Mutating a minibinder against a PglD N-terminal domain-containing protein

The target is a PglD N-terminal domain-containing protein from Gemmatimonadaceae.

Target sequence: MKAVKVAILGAGGFAREVWWALRDARAHQSALRFESVMFVDREARPEPLKGLPVRTIEDVPADVMLVCGIGGMTDVKERIILAALAGGCRFAPAIIADGVRVGPDVHLGDGTILCAGVIVTTDISIGTHVAINLDCTIGHDAVIGDFVTASPGCHISGCVSLGRGAFLGTGATVLEHICVGDYAVLGAGAVATKDIANFALALGVPATVKRMRNAAEQLHPLSNC

Starting binder sequence: MSKLARLRAQRKKYLGIILDLLEDQSDSEEANKLLKKAMKEVKKYNKKVKKQEKIEAKEEKKQ

Computed backbone of the complex, before any changes:
Amino acid sequence: MKAVKVAILGAGGFAREVWWALRDARAHQSALRFESVMFVDREARPEPLKGLPVRTIEDVPADVMLVCGIGGMTDVKERIILAALAGGCRFAPAIIADGVRVGPDVHLGDGTILCAGVIVTTDISIGTHVAINLDCTIGHDAVIGDFVTASPGCHISGCVSLGRGAFLGTGATVLEHICVGDYAVLGAGAVATKDIANFALALGVPATVKRMRNAAEQLHPLSNC
Amino acid sequence: MSKLARLRAQRKKYLGIILDLLEDQSDSEEANKLLKKAMKEVKKYNKKVKKQEKIEAKEEKKQ
Repeated sequence: MKAVKVAILGAGGFAREVWWALRDARAHQSALRFESVMFVDREARPEPLKGLPVRTIEDVPADVMLVCGIGGMTDVKERIILAALAGGCRFAPAIIADGVRVGPDVHLGDGTILCAGVIVTTDISIGTHVAINLDCTIGHDAVIGDFVTASPGCHISGCVSLGRGAFLGTGATVLEHICVGDYAVLGAGAVATKDIANFALALGVPATVKRMRNAAEQLHPLSNC
Repeated sequence: MSKLARLRAQRKKYLGIILDLLEDQSDSEEANKLLKKAMKEVKKYNKKVKKQEKIEAKEEKKQ
């Protein structure tokens, strides 16, 4: 059985969580497995990270696919992924961590990561480069756009739509039939009871829009953890 | 180094520049101009790589 060789973009905290998720991970509706072979950072490191070399993008071999290990709420992550694609890199098929449950009639796009404890029910479409972190649940008929990030402990109810690049903070809940717009942010612990506009920052229980995100916030600095 | 390897190296060189610029998160006019130029170069070399891959695949079939 052949394993997909994977290089993890980033060398911070989320990159190490992705490294851990790749242990005993499976591909979606496929016998393919994964082998982590390196981390990718701005500069190579002499010391290994988790027993793997840390290299620059120039040193990634042609037969190695990428996965994004850059954490946080950021359209910088999306820009990095799009640049890598334009530069001829390929991203791994969706990575399903050990113990994740995926029901029938589910689509998972390339570059997507389902971390441990995730439950994906039925009739769900999840796009490319989506990060669904620890212990999230996704209800029936949900549609999750490309580049969405769901932080640990999010609960996405049935018939929910999450727009491209939407970000759900730790423990956020989205009630049934709600649409969260493109690049919207639902704050940690918030409960969305009404649709959230594109680019909105919504906080609280029930969530209310506190302001619209501006260009500087859309370029939120990458975490070095 | 083969022609294909040289083209791929150039593409990755400009990709490295793009990733550095994005990581810095500078919003200066100078950084944005450099980013735009580097993206254009990646597109250019991506076309050259695809063309060369096609040529070498065709030559391999002749053998």

All structures here, and all verdicts on whether a mutation strengthens, weakens or maintains binding, come from computation rather than measurement.

What does L19->V do in the binder's first helix?

Result: It is predicted to be harmful compared with the starting design, which serves as the reference. L19 rests against the target's I57 and I80, and with valine the binder has no reliable placement. The shorter side chain probably cannot bridge these two hydrophobic residues.

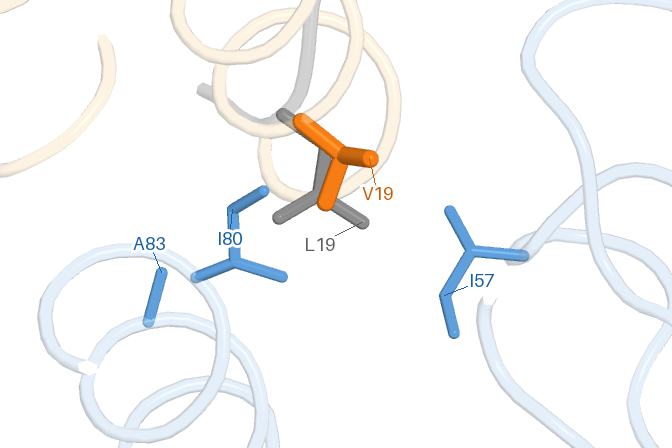
L19->V near target I57, I80 and A83, with the old side chain in gray, the new one in orange and target residues in blue. Only one of the repeated predictions is pictured each time, with dashes for its possible hydrogen bonds; only those that persist from model to model count as bonds in the text.

How does R11->W/K13->M/L15->F fare?

Result: This mutant ranks lower. In the reference, R11 hydrogen-bonds to the backbone of target G87, K13 grazes E58, and L15 sits against I57, A83 and A84. The mutant's position is uncertain. Two aromatic rings may crowd this surface, but the three mutations cannot be judged separately here.

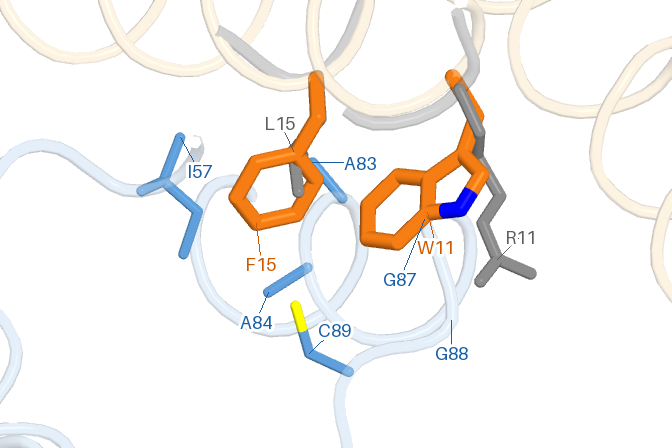
L15->F and R11->W, overlaid on the reference pose, near target I57, A83, A84 and G87.

What about R11->D/D20->E/N46->K, which spans both helices?

Result: The combination is predicted to diminish binding, and no dependable complex emerges. Aspartate cannot donate a hydrogen bond to target G87 as R11 does. Glutamate lengthens the side chain that pairs with target R42, and lysine adds charge where N46 brushes A86. Any of these could contribute.

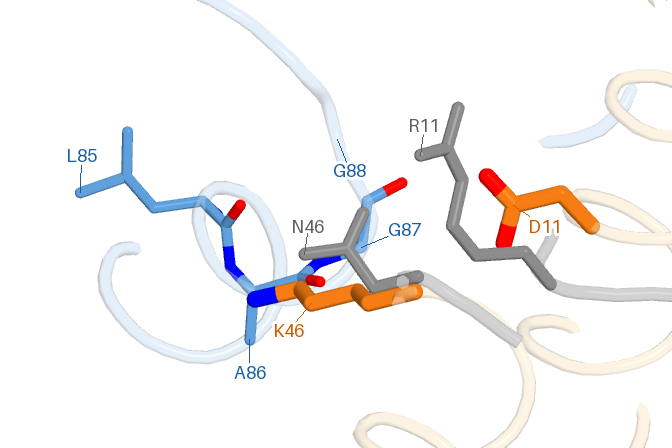
R11->D and N46->K, overlaid on the reference pose, near target L85, A86, G87 and G88.

How does the binder respond to L15->E/D24->A/V42->N?

Result: The set is predicted to be damaging, with the docking left in doubt. It puts a charge on the hydrophobic patch under L15, removes D24's salt bridge to target R42, and makes binder V42 polar where it meets target A86. Each is a plausible cost, though none is isolated.

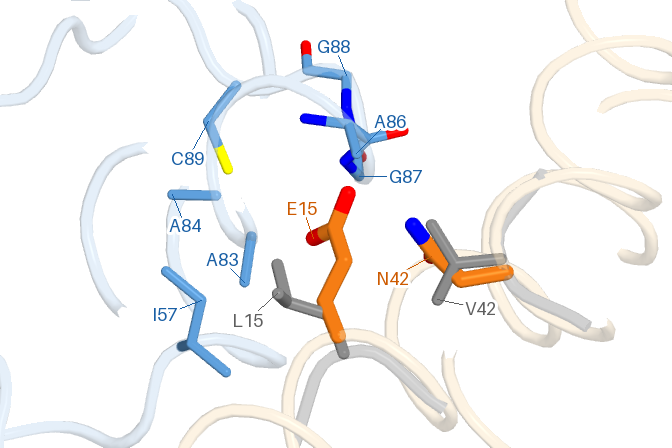
L15->E and V42->N, overlaid on the reference pose, near target I57, A83, A84 and A86.

What happens with L15->P?

Result: Proline ranks lower and gives no trustworthy binding arrangement. It lacks leucine's reach toward target I57, A83 and A84. It also has no backbone amide hydrogen, so it may distort the first helix.

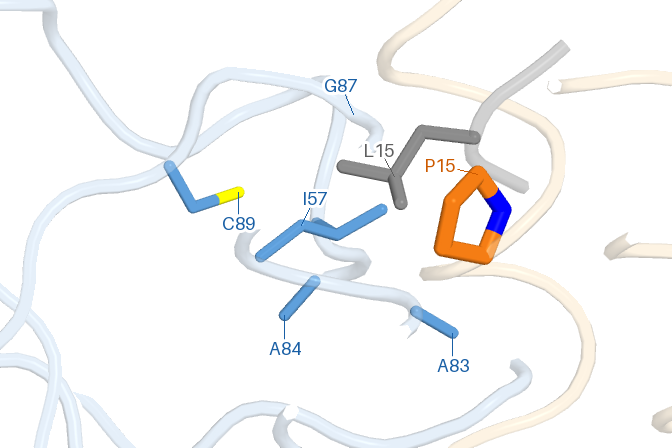
L15->P near target I57, A83 and A84.

And L15->F on its own?

Result: This is predicted to be harmful, and the binder cannot be placed with confidence. Phenylalanine is hydrophobic and compatible with a helix, so the space beside target I57, A83 and A84 seems to select for shape too, favoring leucine over a broad, rigid ring.

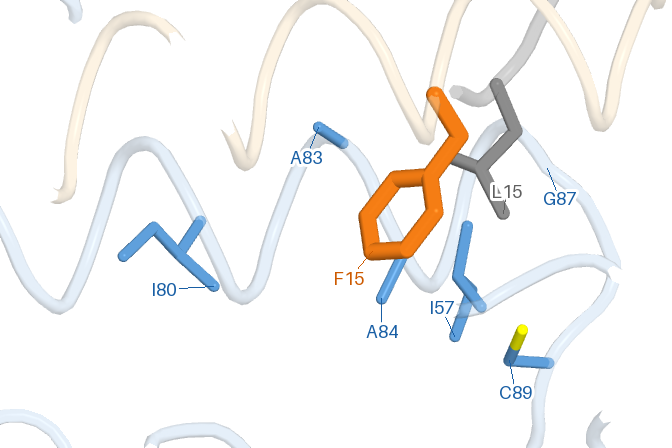
L15->F near target I57, I80, A83 and A84.

What is the effect of L15->E/L22->W/L35->Q?

Result: The mutant ranks below the reference, without a well-defined pose. Besides charging position 15, it places a large ring where L22 meets target R79 and I80, and a polar group where L35 skims R79. Every substitution at 15 has accompanied a loss, so the tryptophan cannot be singled out.

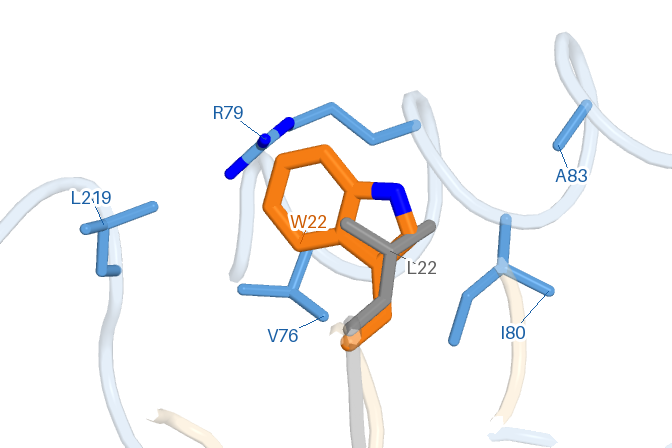
L22->W, overlaid on the reference pose, near target V76, R79, I80 and A83.

How does N46->L fare in the second helix?

Result: Binding is predicted to diminish, and the modelled complex becomes unreliable. N46 makes only glancing contact with target A86, which does little to explain the loss. Perhaps a polar amide suits the backbone there better than leucine, which cannot hydrogen-bond through its side chain.

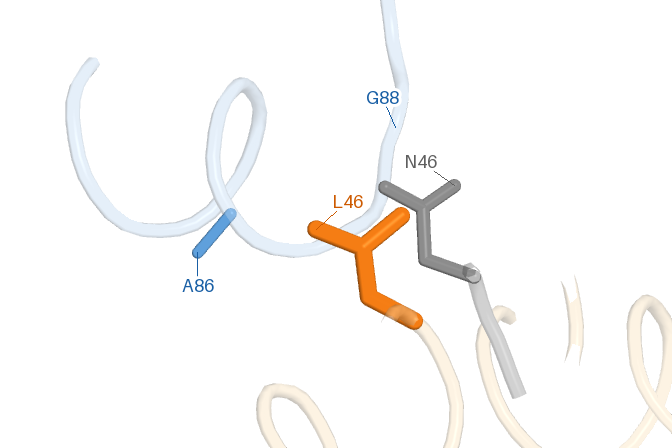
N46->L near target A86 and G88.

What does G16->H do in the first helix?

Result: It is predicted to boost binding greatly, and this mutant becomes the reference. Glycine, having no side chain, scarcely reaches target I57. Histidine lies against T56, I57 and E58, and hydrogen-bonds to both E58 and the backbone of R42. Its ring apparently fills vacant space while finding polar partners at the edges. Replacing glycine may also steady the helix.

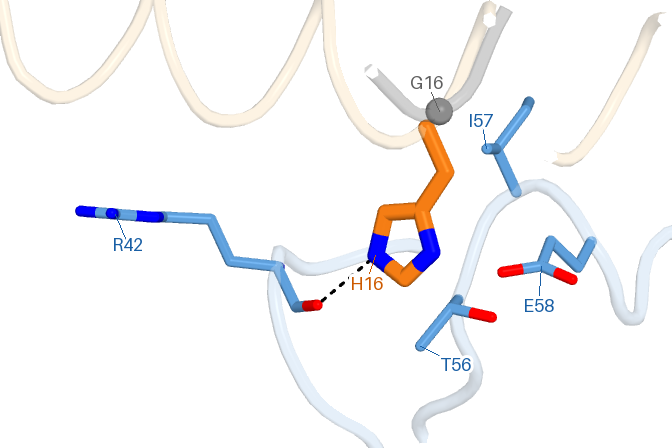
G16->H near target R42, T56, I57 and E58.

With H16 in place, what comes of K12->I?

Result: The mutation is predicted to be severely damaging. K12 lies along target I57 and E58 and hydrogen-bonds to the backbone of V60, whereas the isoleucine mutant has no convincing pose. The site likely needs a long side chain ending in a hydrogen-bond donor, and isoleucine offers neither the length nor the donor.

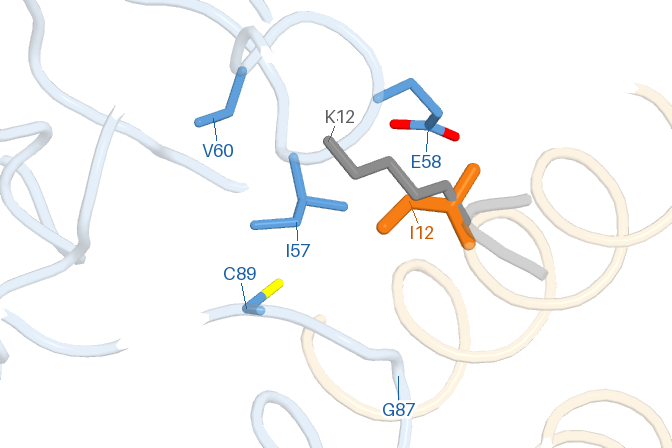
K12->I near target I57, E58 and V60.

How does L22->I compare?

Result: It ranks higher and is carried forward with H16. Leucine contacts target R79, I80 and L222. Isoleucine keeps R79 and I80 but leaves L222, while binder E23 gains contact with I80. The altered branching may let this end of the helix settle better against the target.

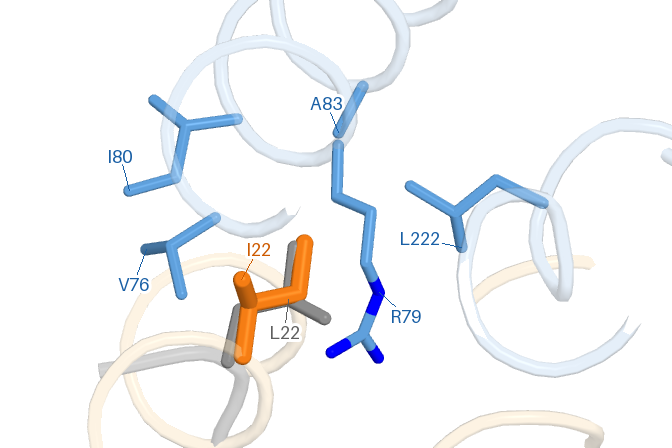
L22->I near target V76, R79, I80, A83 and L222.

What does L35->V do in the second helix?

Result: It is predicted to be very harmful. Leucine and valine both touch target R79 only lightly, and binder M39 even gains contacts with A83 and A86, so the contacts do not explain the drop. One possibility is that valine supports the binder's own fold less well.

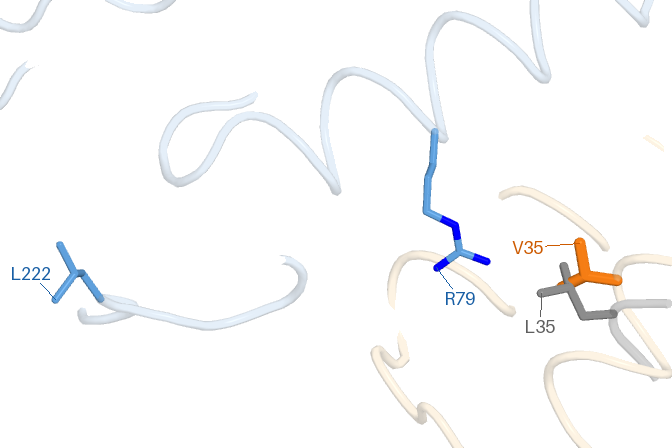
L35->V near target R79 and L222.

What follows from D20->N?

Result: The change is predicted to be harmless, ranking about level with the reference, which is kept. D20's salt bridge to target R42 gives way to packing and a hydrogen bond involving backbone. Meanwhile, binder E23 trades its packing on R42 and I80 for a salt bridge to R42, which may compensate for the lost charge.

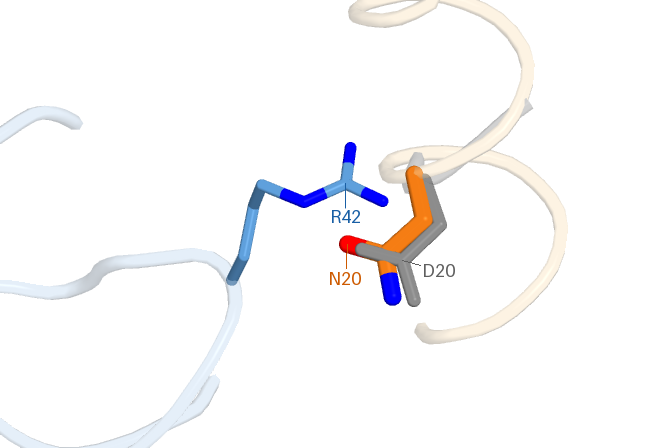
D20->N beside target R42.

How about K13->R/D20->Y/D24->N?

Result: This mutant ranks lower. R13 lies more fully against target E58 than lysine does, Y20 contacts R42 and hydrogen-bonds to E43, and N24 hydrogen-bonds to R42. However, both aspartate salt bridges to R42 are gone. Losing the pair may cost more than the new contacts return, although no single mutation can be blamed.

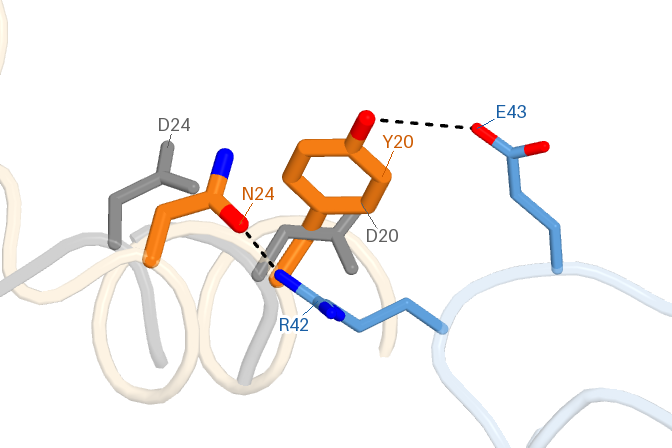
D20->Y and D24->N near target R42 and E43.

What does E23->I change?

Result: It is predicted to be tolerated, with essentially no difference in rank, so E23 stays. Both side chains rest on target R42 and I80. Isoleucine removes a negative charge near target D41, but relieving that possible repulsion brings no clear gain. Packing may matter more than charge here.

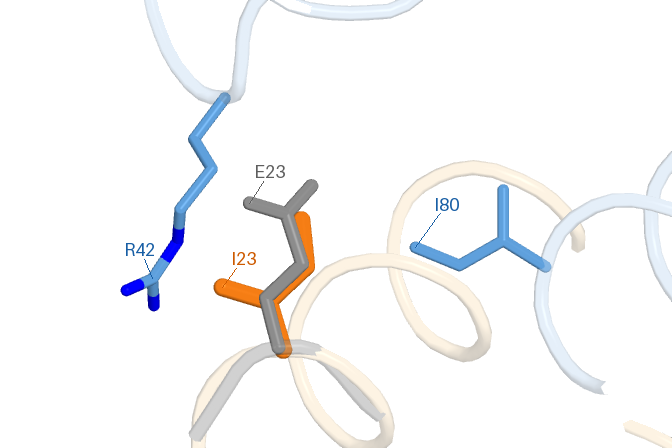
E23->I near target R42 and I80.

How does K12->R/Q25->N/M39->R fare?

Result: The trio is predicted to be advantageous and becomes the new reference. R12 retains lysine's contacts, adds a hydrogen bond to the backbone of target I57, and packs against V60. In the binder's loop, Q25's contact with target V76 is replaced by a hydrogen bond from N25 to R79. Neither methionine nor arginine at 39 touches the target consistently. The new hydrogen bonds are a plausible source of the gain, but the credit belongs to the set.

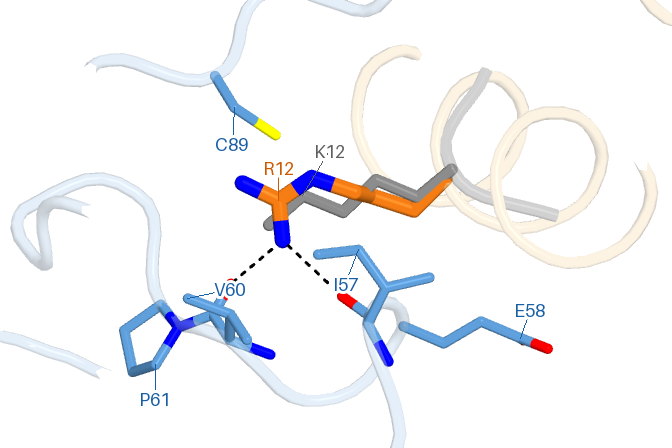
K12->R near target I57, E58, V60 and P61.

And R8->Q/I22->V/R39->Y?

Result: These are predicted to be harmless together, ranking about the same, and the reference is retained. Position 8 stays at the fringe of target A62, V22 keeps the contacts with R79 and I80, and Y39 gains one with A83. Either each change matters little or their effects cancel.

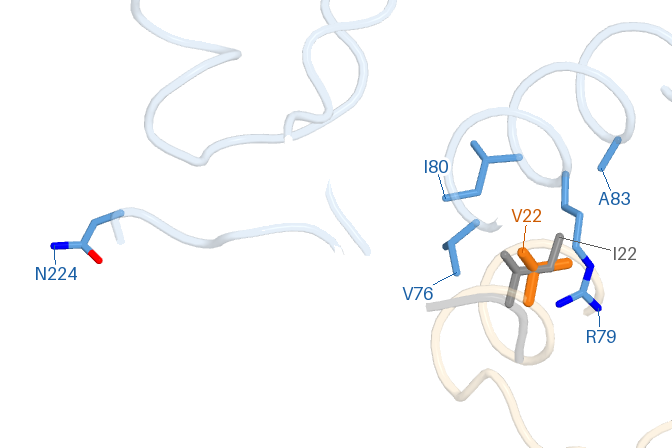
I22->V near target V76, R79, I80 and A83.

Which design is best overall?

It is the one carrying K12->R/G16->H/L22->I/Q25->N/M39->R, which ranks far above the start and has a confidently predicted interface.

Final binder sequence: MSKLARLRAQRRKYLHIILDLIEDNSDSEEANKLLKKARKEVKKYNKKVKKQEKIEAKEEKKQ

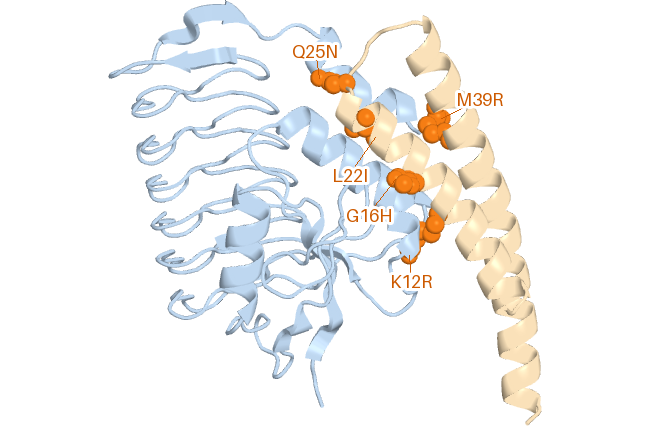
The final complex, with the target in pale blue, the binder in pale orange and side chains that differ from the start as orange spheres.

What does this target want from a binder?

The predictions favor a helix that lays aliphatic side chains across target I57, I80, A83 and A84. Leucine is preferred at binder positions 15 and 19. At 22, against target R79 and I80, isoleucine outranks leucine, and valine is tolerated in combination.

Around that core, they favor side chains that hydrogen-bond to the target's backbone. Histidine at 16, reaching target R42 and also E58, gives the one large predicted gain. Position 12 suits a long donor, lysine or arginine, directed at target V60. In the best design, binder R11 and N46 bond to the backbone of target G87 and A86, and N25 bonds to R79. Target R42 appears to want acidic partners, supplied by binder D20 and D24, although D20->N or E23->I alone is tolerated.

The predictions disfavor a ring or proline at 15, valine at 19, isoleucine at 12, and probably a charge at 15 or the loss of both aspartates. They also favor keeping binder L35 and N46, a reminder that residues with little apparent target contact are not necessarily free to change.